Interviewer: The target is a DUF2185 domain-containing protein from Myxococcota: METPMSDREFAAYVCDHVFEGSRPVLLVAHEDGAWQFLCGDSHGSDAIPRVVGMNHILDADPSLRDVLNLPNNWEAERSSVGLAWTRTRLDPTAQ

The starting nanobody, numbered sequentially along its chain, is: QVQLVESGGGLVQAGGSLRLSCAASGFTGSIYPMAWFRRAPGKEREFVAAIGFIDGSLFYTDSVKGRFTISRDHAKNTVSLQMNSLRPEDTAVYYCAAFTVRPGSSRFPTYWGQGTRVTVSA

Predicted structure:
């Protein structure tokens, strides 16, 4: 039985830096029902959002399982791979 | 101004089919993933299906897999959701979403349409 694929059917959104493996995931956002796994840097106008399966991201970095309990409208950020996550509620009144 | 406009909702009997369409305008270029989400009465918005821009990758939530098909027409800048074998539990307002880039931001802003209502009667 292939449980990980069926447990993680949701789409995850990534920046092209995470997609290509050039930068690690340092920012995870769960907002409006969508999941983003991001390098944490500011993005320029040339950045390309990509869609991947959740299991693909978790296979590449199993430590991301630690933040899959983020409630909707929360984010988690870490300074580098292996360090603790700082969890922050997203402000629904932000512009 | 970015706009997403859904159409194609309505009332249908269980086992029937509907095709939703979403027209996107006001985007710079056409480089953005698109998705369908839905919100049933009294529930939070949930993911239904997504399509990647670059490789056309397709993703579906388990409850719709094999019944729903997402597709994209880049020339018309539209995304569609073909819904077959509809069930009463598919009753919801369906929202089109696009994930874009805001320069200077770490996250990708999500643009939402106004929604189109789908009602599936027993």
């Amino acid at each position: 039985m292939e449980t990980p694929m069926s447990d993680r059917e949701f789409a995850a959104y990534v920046c092209d830096h995470v997609f290509e493996g050039s930068r690690p995931v340092l920012l995870v956002a769960h907002e409006d029902g969508a999941w983003q796994f991001l390098c944490g840097d500011s993005h320029g106008s040339d950045a390309i959002p990509r869609v991947v399966g959740m299991n693909h991201i978790l296979d590449a970095d199993p430590s991301l399982r630690d933040v899959l309990n983020l409630p909707n409208n929360w984010e988690a950020e870490r300074s580098s791979v292996g360090l603790a996550w700082t969890r922050t509620r997203l402000d629904p009144t932000a512009q | 101004q970015v706009q997403l406009v859904e159409s194609g909702g309505g009332l249908v009997q269980a086992g029937g089919s509907l095709r939703l369409s979403c027209a996107a305008s006001g985007f710079t270029g056409s480089i953005y993933p698109m998705a369908w989400f839905r919100r049933a009465p009294g529930k939070e918005r949930e993911f239904v299906a997504a399509i990647g821009f670059i490789d056309g990758s397709l993703f579906y939530t388990d409850s719709v897999k094999g019944r729903f098909t997402i597709s994209r027409d880049h020339a018309k800048n539209t995304v569609s959701l073909q819904m077959n074998s509809l069930r009463p539990e598919d009753t919801a307002v369906y929202y089109c979403a696009a994930f874009t880039v805001r320069p200077g931001s770490s996250r990708f802003p999500t643009y939402w349409g106004q929604g189109t209502r789908v009602t599936v009667s027993a």

Designer: All structures and binding outcomes here are computed predictions, not measurements.

Interviewer: In the model, do the binder edits Ile54Trp and Pro103His tighten or loosen the complex?

Designer: They loosen the modelled complex, so the starting design remains our reference. Ile54 in CDR2 rests against target Ile48, and Pro103 in CDR3 against target Ser45. Their larger replacements only graze the target, suggesting a poorer fit.

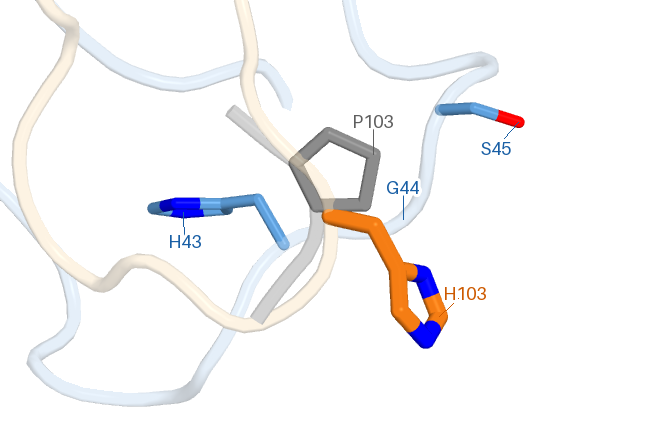
Pro103His beside target His43, Gly44 and Ser45, with the old side chain gray, the new one orange and target residues blue. Only one of the repeated predictions is pictured each time, with dashes for its possible hydrogen bonds; the discussion ignores those that don't recur across predictions.

Interviewer: If the binder carried Gly52Asp, would binding get stronger?

Designer: Yes, predicted binding strengthens. This CDR2 glycine hardly reaches target Val51. Aspartate packs against that valine, hydrogen-bonds to its backbone and forms a salt bridge with target Arg50. Those gains apparently outweigh binder Ser106 losing hydrogen bonds to target Gly40 and Asp41. This design becomes the reference.

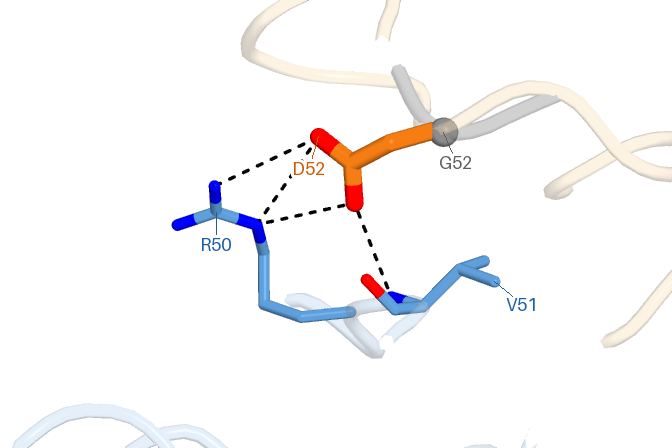
Gly52Asp with target Arg50 and Val51.

Interviewer: Is binding enhanced by Ile54Phe?

Designer: No, it is predicted to be essentially unaltered. Both hydrophobic side chains lie against target Ile48 and Arg50, so the ring seems to add little. Ile54 stays.

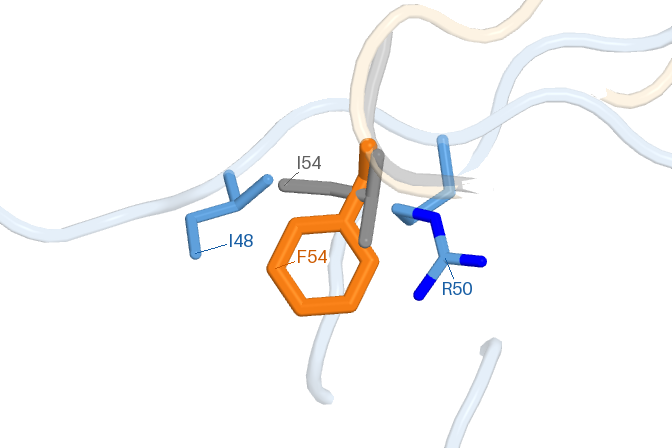
Ile54Phe with target Ile48 and Arg50.

Interviewer: Does Ser105Lys tighten or loosen the modelled complex?

Designer: Neither, and the reference stands. This CDR3 position hydrogen-bonds to target His43 through its backbone, which lysine can do just as serine does.

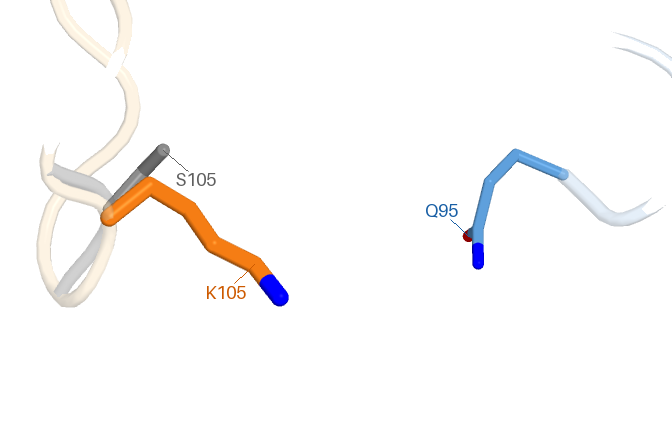
Ser105Lys with target Gln95.

Interviewer: With Phe99Val and Ser106Arg in CDR3, would binding get stronger?

Designer: Yes, far stronger in the prediction, and both edits enter the reference. Val99 keeps target Tyr13 and trades Ala34 for Pro49. Arg106 retains serine's contacts with target Gly40 and His43, adds Leu27 and Asp41, and forms a salt bridge with Glu77. A long, positive side chain plausibly suits that acidic patch, though either edit could contribute.

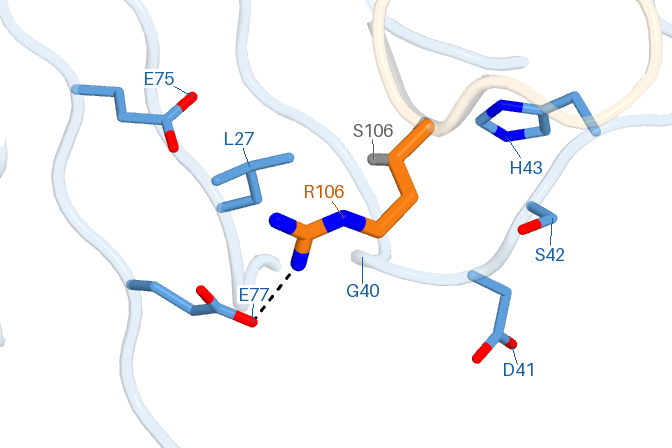
Ser106Arg with target Leu27, Gly40, Asp41, Glu75 and Glu77.

Interviewer: Is binding enhanced by Ile54Val?

Designer: No, computed binding is about the same, so Ile54 remains. The shorter valine keeps target Arg50 but loses Ile48, a contact that appears dispensable.

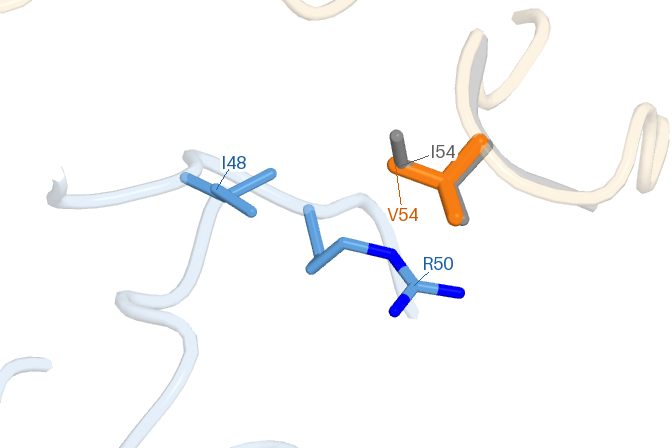
Ile54Val with target Ile48 and Arg50.

Interviewer: Do Tyr32Lys and Pro33Met in CDR1 tighten or loosen the complex?

Designer: They loosen it in the model, and neither is kept. Position 32 still meets target Pro49, and position 33 still meets target Tyr13 and Pro49 through Val51. Packing elsewhere shows both gains and losses, so the contacts offer no clear explanation.

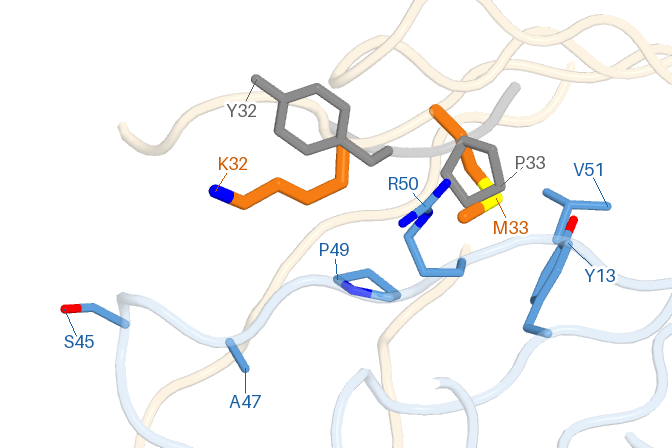
Tyr32Lys and Pro33Met with target Tyr13, Pro49, Arg50 and Val51.

Interviewer: If the binder carried Arg106Lys and Phe108Tyr, would binding get stronger?

Designer: No, it is predicted to weaken instead, so the reference holds. Lysine preserves the salt bridge to target Glu77, and tyrosine sits where phenylalanine does, among target Cys15, Leu38, His43 and Pro49. A hydroxyl may be unwelcome in that largely nonpolar pocket, but the contacts do not settle it.

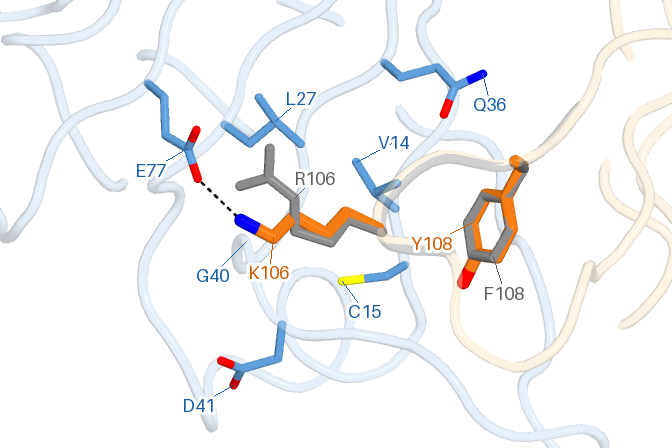
Arg106Lys and Phe108Tyr with target Cys15, Leu27, Gln36 and Glu77.

Interviewer: Is binding enhanced by Asp52Tyr with Phe59Ile?

Designer: No, predicted binding is diminished, and both are dropped. Tyr52 leans on target Ile48 and Arg50 but gives up aspartate's salt bridge and hydrogen bond. Ile59, also in CDR2, loses target Gly53, while binder Ile54 loses its packing. Any of these losses could matter.

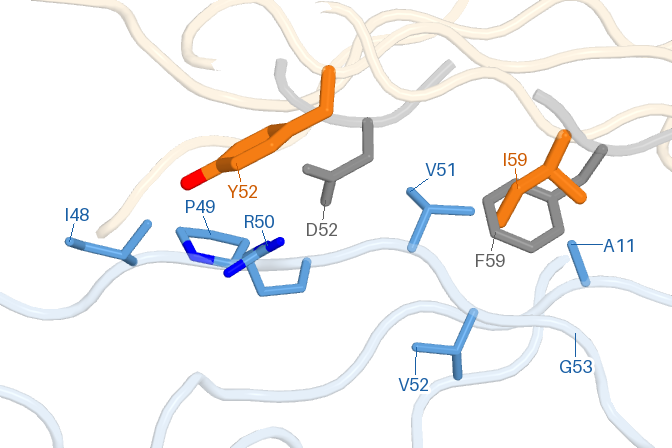
Asp52Tyr and Phe59Ile with target Ala11 and Ile48 through Gly53.

Interviewer: Do Val99Asp and Arg106Tyr tighten or loosen the complex?

Designer: They loosen the modelled complex greatly, so the reference stays. Asp99 gains a hydrogen bond to target Gln36 but loses Pro49, and puts a charge where valine offers nonpolar packing. Tyr106 loses target Leu27 and the Glu77 salt bridge, and binder Gly104 no longer bonds to target Ser42. Both edits are plausible causes.

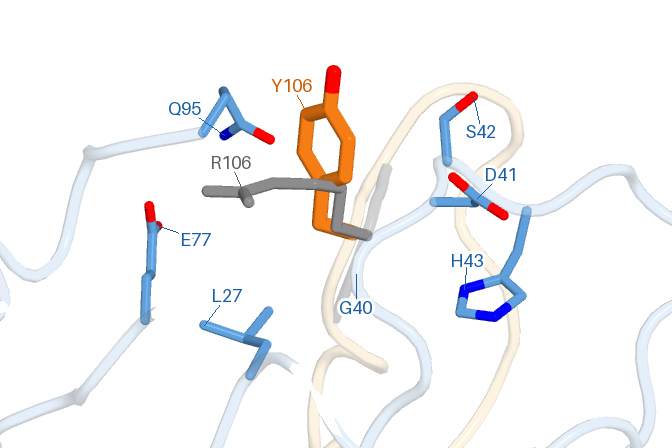
Arg106Tyr with target Leu27, Gly40 through His43, and Glu77.

Interviewer: Would Ile54Val together with Arg106Lys make binding stronger?

Designer: No, predicted binding stays about the same, and neither is adopted. Valine again loses target Ile48, while lysine keeps arginine's contacts, including target Glu77. Either positive residue seems to serve, which points to Phe108Tyr as the likelier liability in the earlier pairing.

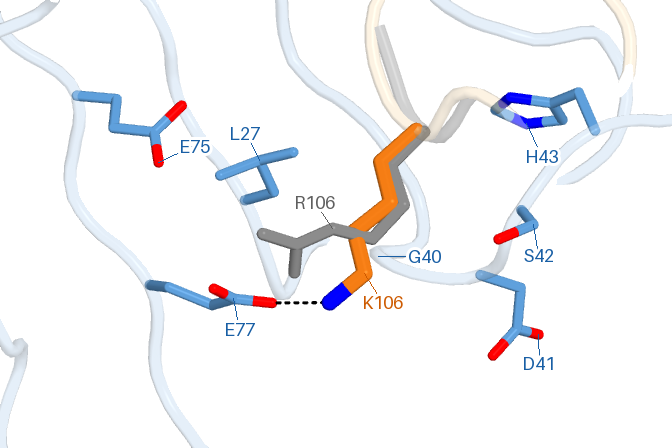
Arg106Lys with target Leu27, Asp41, Glu75 and Glu77.

Interviewer: Is binding enhanced by Asp52Glu?

Designer: No, it is essentially unaltered in the model, so Asp52 stays. Glutamate loses the hydrogen bond to target Val51 but keeps the Arg50 salt bridge, suggesting that the charge matters more.

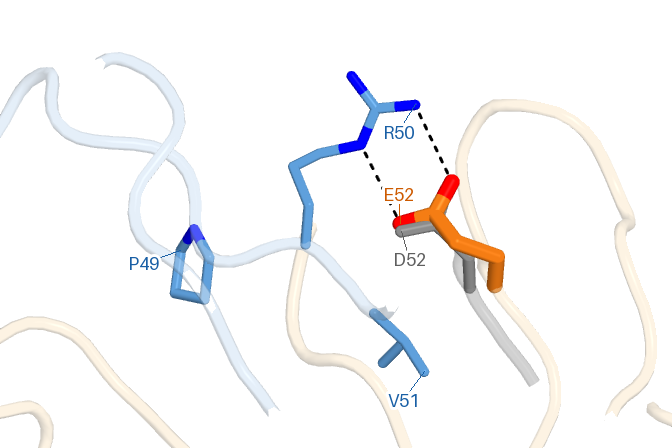
Asp52Glu with target Pro49, Arg50 and Val51.

Interviewer: Do Ile54Leu and Phe108Met tighten or loosen the complex?

Designer: They loosen the predicted complex and are set aside. Leu54 loses target Ile48. Met108 stays in the pocket, losing target His43 while adding Tyr13, Val14 and Gln36. Since Val54 loses the same contact as leucine without evident cost, I suspect flexible methionine is a poor substitute for the flat, rigid ring.

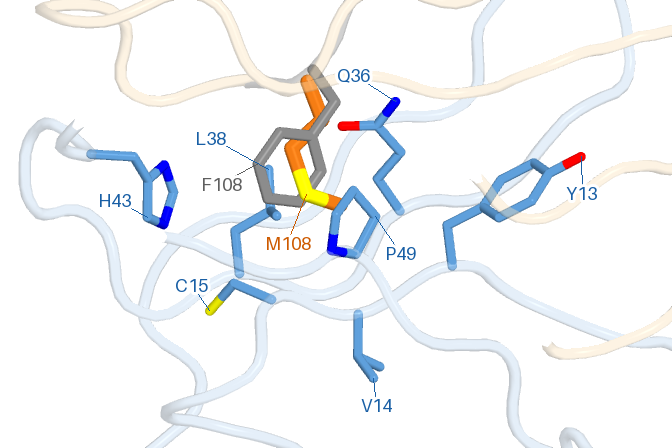
Phe108Met with target Tyr13, Cys15, Leu38, His43 and Pro49.

Interviewer: If the binder carried Val99Phe and Arg106Thr, would binding get stronger?

Designer: No, computed binding weakens sharply, leaving the reference in place. Phe99 trades target Pro49 back for Ala34. Short, neutral threonine loses target Leu27, Gly40 and the Glu77 salt bridge. This fits a need for positive charge at 106, although position 99 again changes alongside it.

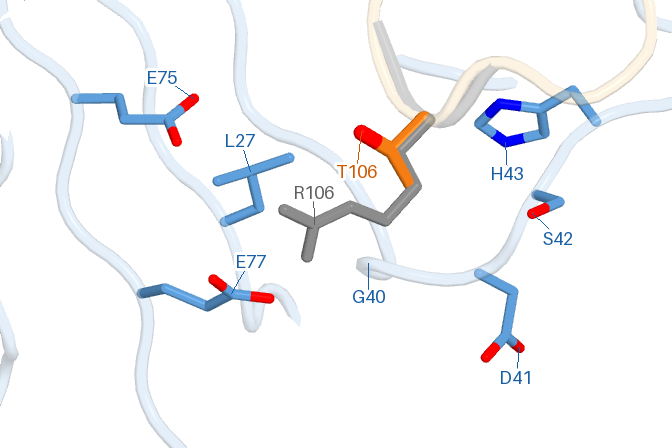
Arg106Thr with target Leu27, Gly40, Asp41 and Glu77.

Interviewer: Is binding enhanced by Pro33Ala with Ile54Val?

Designer: No, predicted binding is much the same, and the reference is unchanged. Proline nestles against target Tyr13 and Pro49 through Val51, whereas alanine only brushes Tyr13 and Val51. Val54 loses target Ile48. Gains elsewhere may compensate, including a hydrogen bond from binder Thr61 to the backbone of target Glu9.

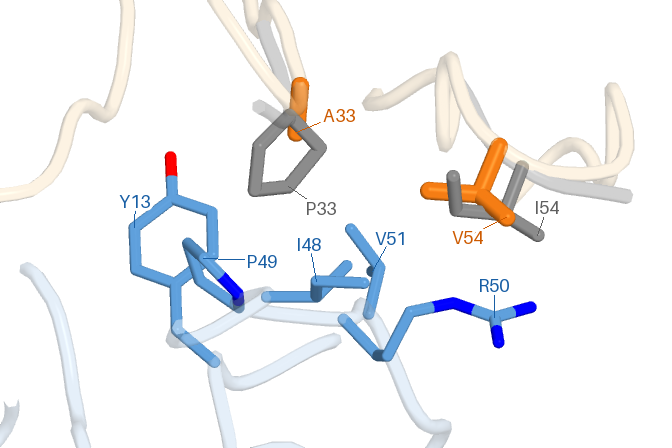
Pro33Ala and Ile54Val with target Tyr13 and Ile48 through Val51.

Interviewer: Does Ser105Arg tighten or loosen the modelled complex?

Designer: Neither, so Ser105 remains. The backbone hydrogen bond with target His43 persists, and as with lysine, the side chain seems to matter little.

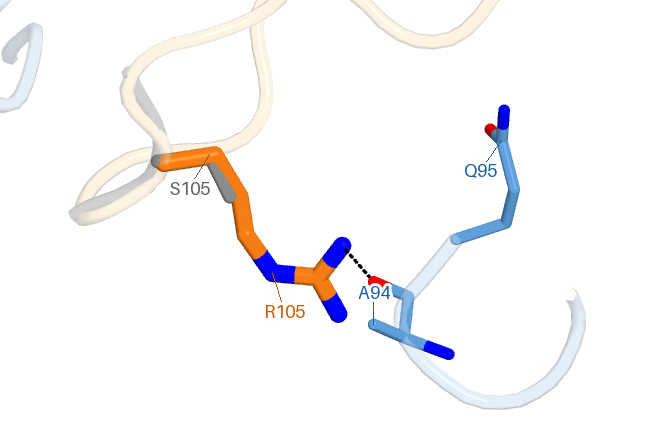
Ser105Arg with target Ala94 and Gln95.

Interviewer: With Pro33Ala and Thr110Ile, would binding get stronger?

Designer: Yes, it is predicted to strengthen, and both edits join the reference. Ala33 again makes only glancing contact. In CDR3, Thr110 scarcely reaches target Gln36, whereas isoleucine lays a hydrophobic side chain against target Tyr13. Pro33Ala brings no gain alongside Ile54Val, so Thr110Ile is the likelier contributor, though it never appears alone.

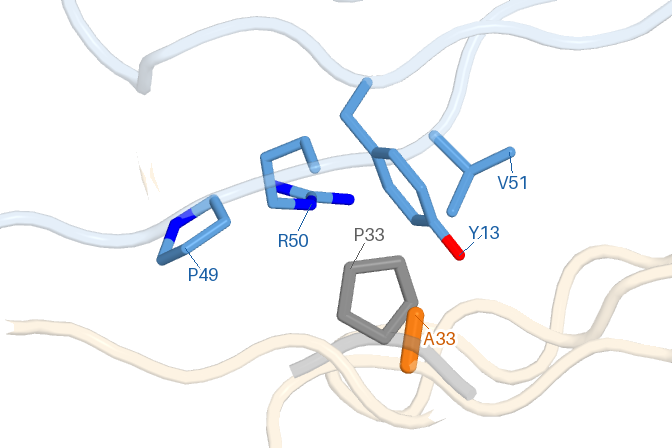
Pro33Ala with target Tyr13, Pro49, Arg50 and Val51.

Interviewer: Which design ranks best overall?

Designer: The one combining Pro33Ala, Gly52Asp, Phe99Val, Ser106Arg and Thr110Ile. It is predicted to bind far better than the start, with a confidently modelled interface: QVQLVESGGGLVQAGGSLRLSCAASGFTGSIYAMAWFRRAPGKEREFVAAIDFIDGSLFYTDSVKGRFTISRDHAKNTVSLQMNSLRPEDTAVYYCAAVTVRPGSRRFPIYWGQGTRVTVSA

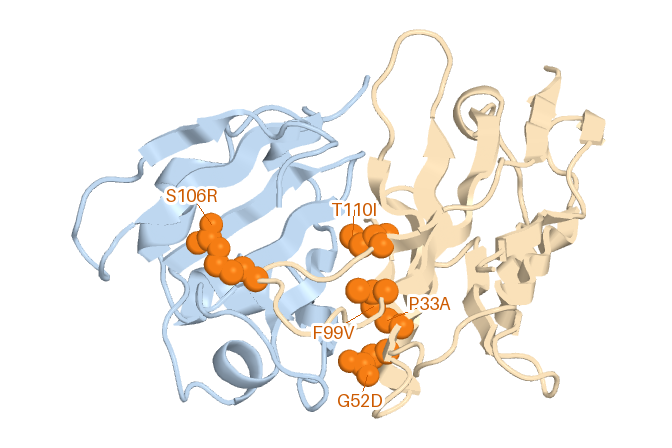
The whole final complex, with the target pale blue, the binder pale orange and side chains that differ from the start as orange spheres.

Interviewer: What does this target want from a binder?

Designer: The predictions favor complementary charges: aspartate or glutamate at binder position 52 for target Arg50, and arginine or lysine at 106 for target Glu77. They also favor nonpolar packing, with binder Phe108 in the pocket lined by target Cys15, Leu38 and Pro49, and probably binder Val99 and Ile110 against target Tyr13. Apart from position 52, these preferences rest on paired edits.

The best design also keeps binder Phe59 against target Val51 through Gly53, and salt bridges from binder Asp55 to target Arg50 and binder Arg107 to target Glu31 and Glu75. Position 105 tolerates lysine or arginine, and 54 accepts valine or phenylalanine.

The predictions disfavor designs that remove the charge at 52 or 106, put aspartate at 99, or replace Phe108 with tyrosine or methionine. They also argue against pairing Trp54 with His103, or Lys32 with Met33.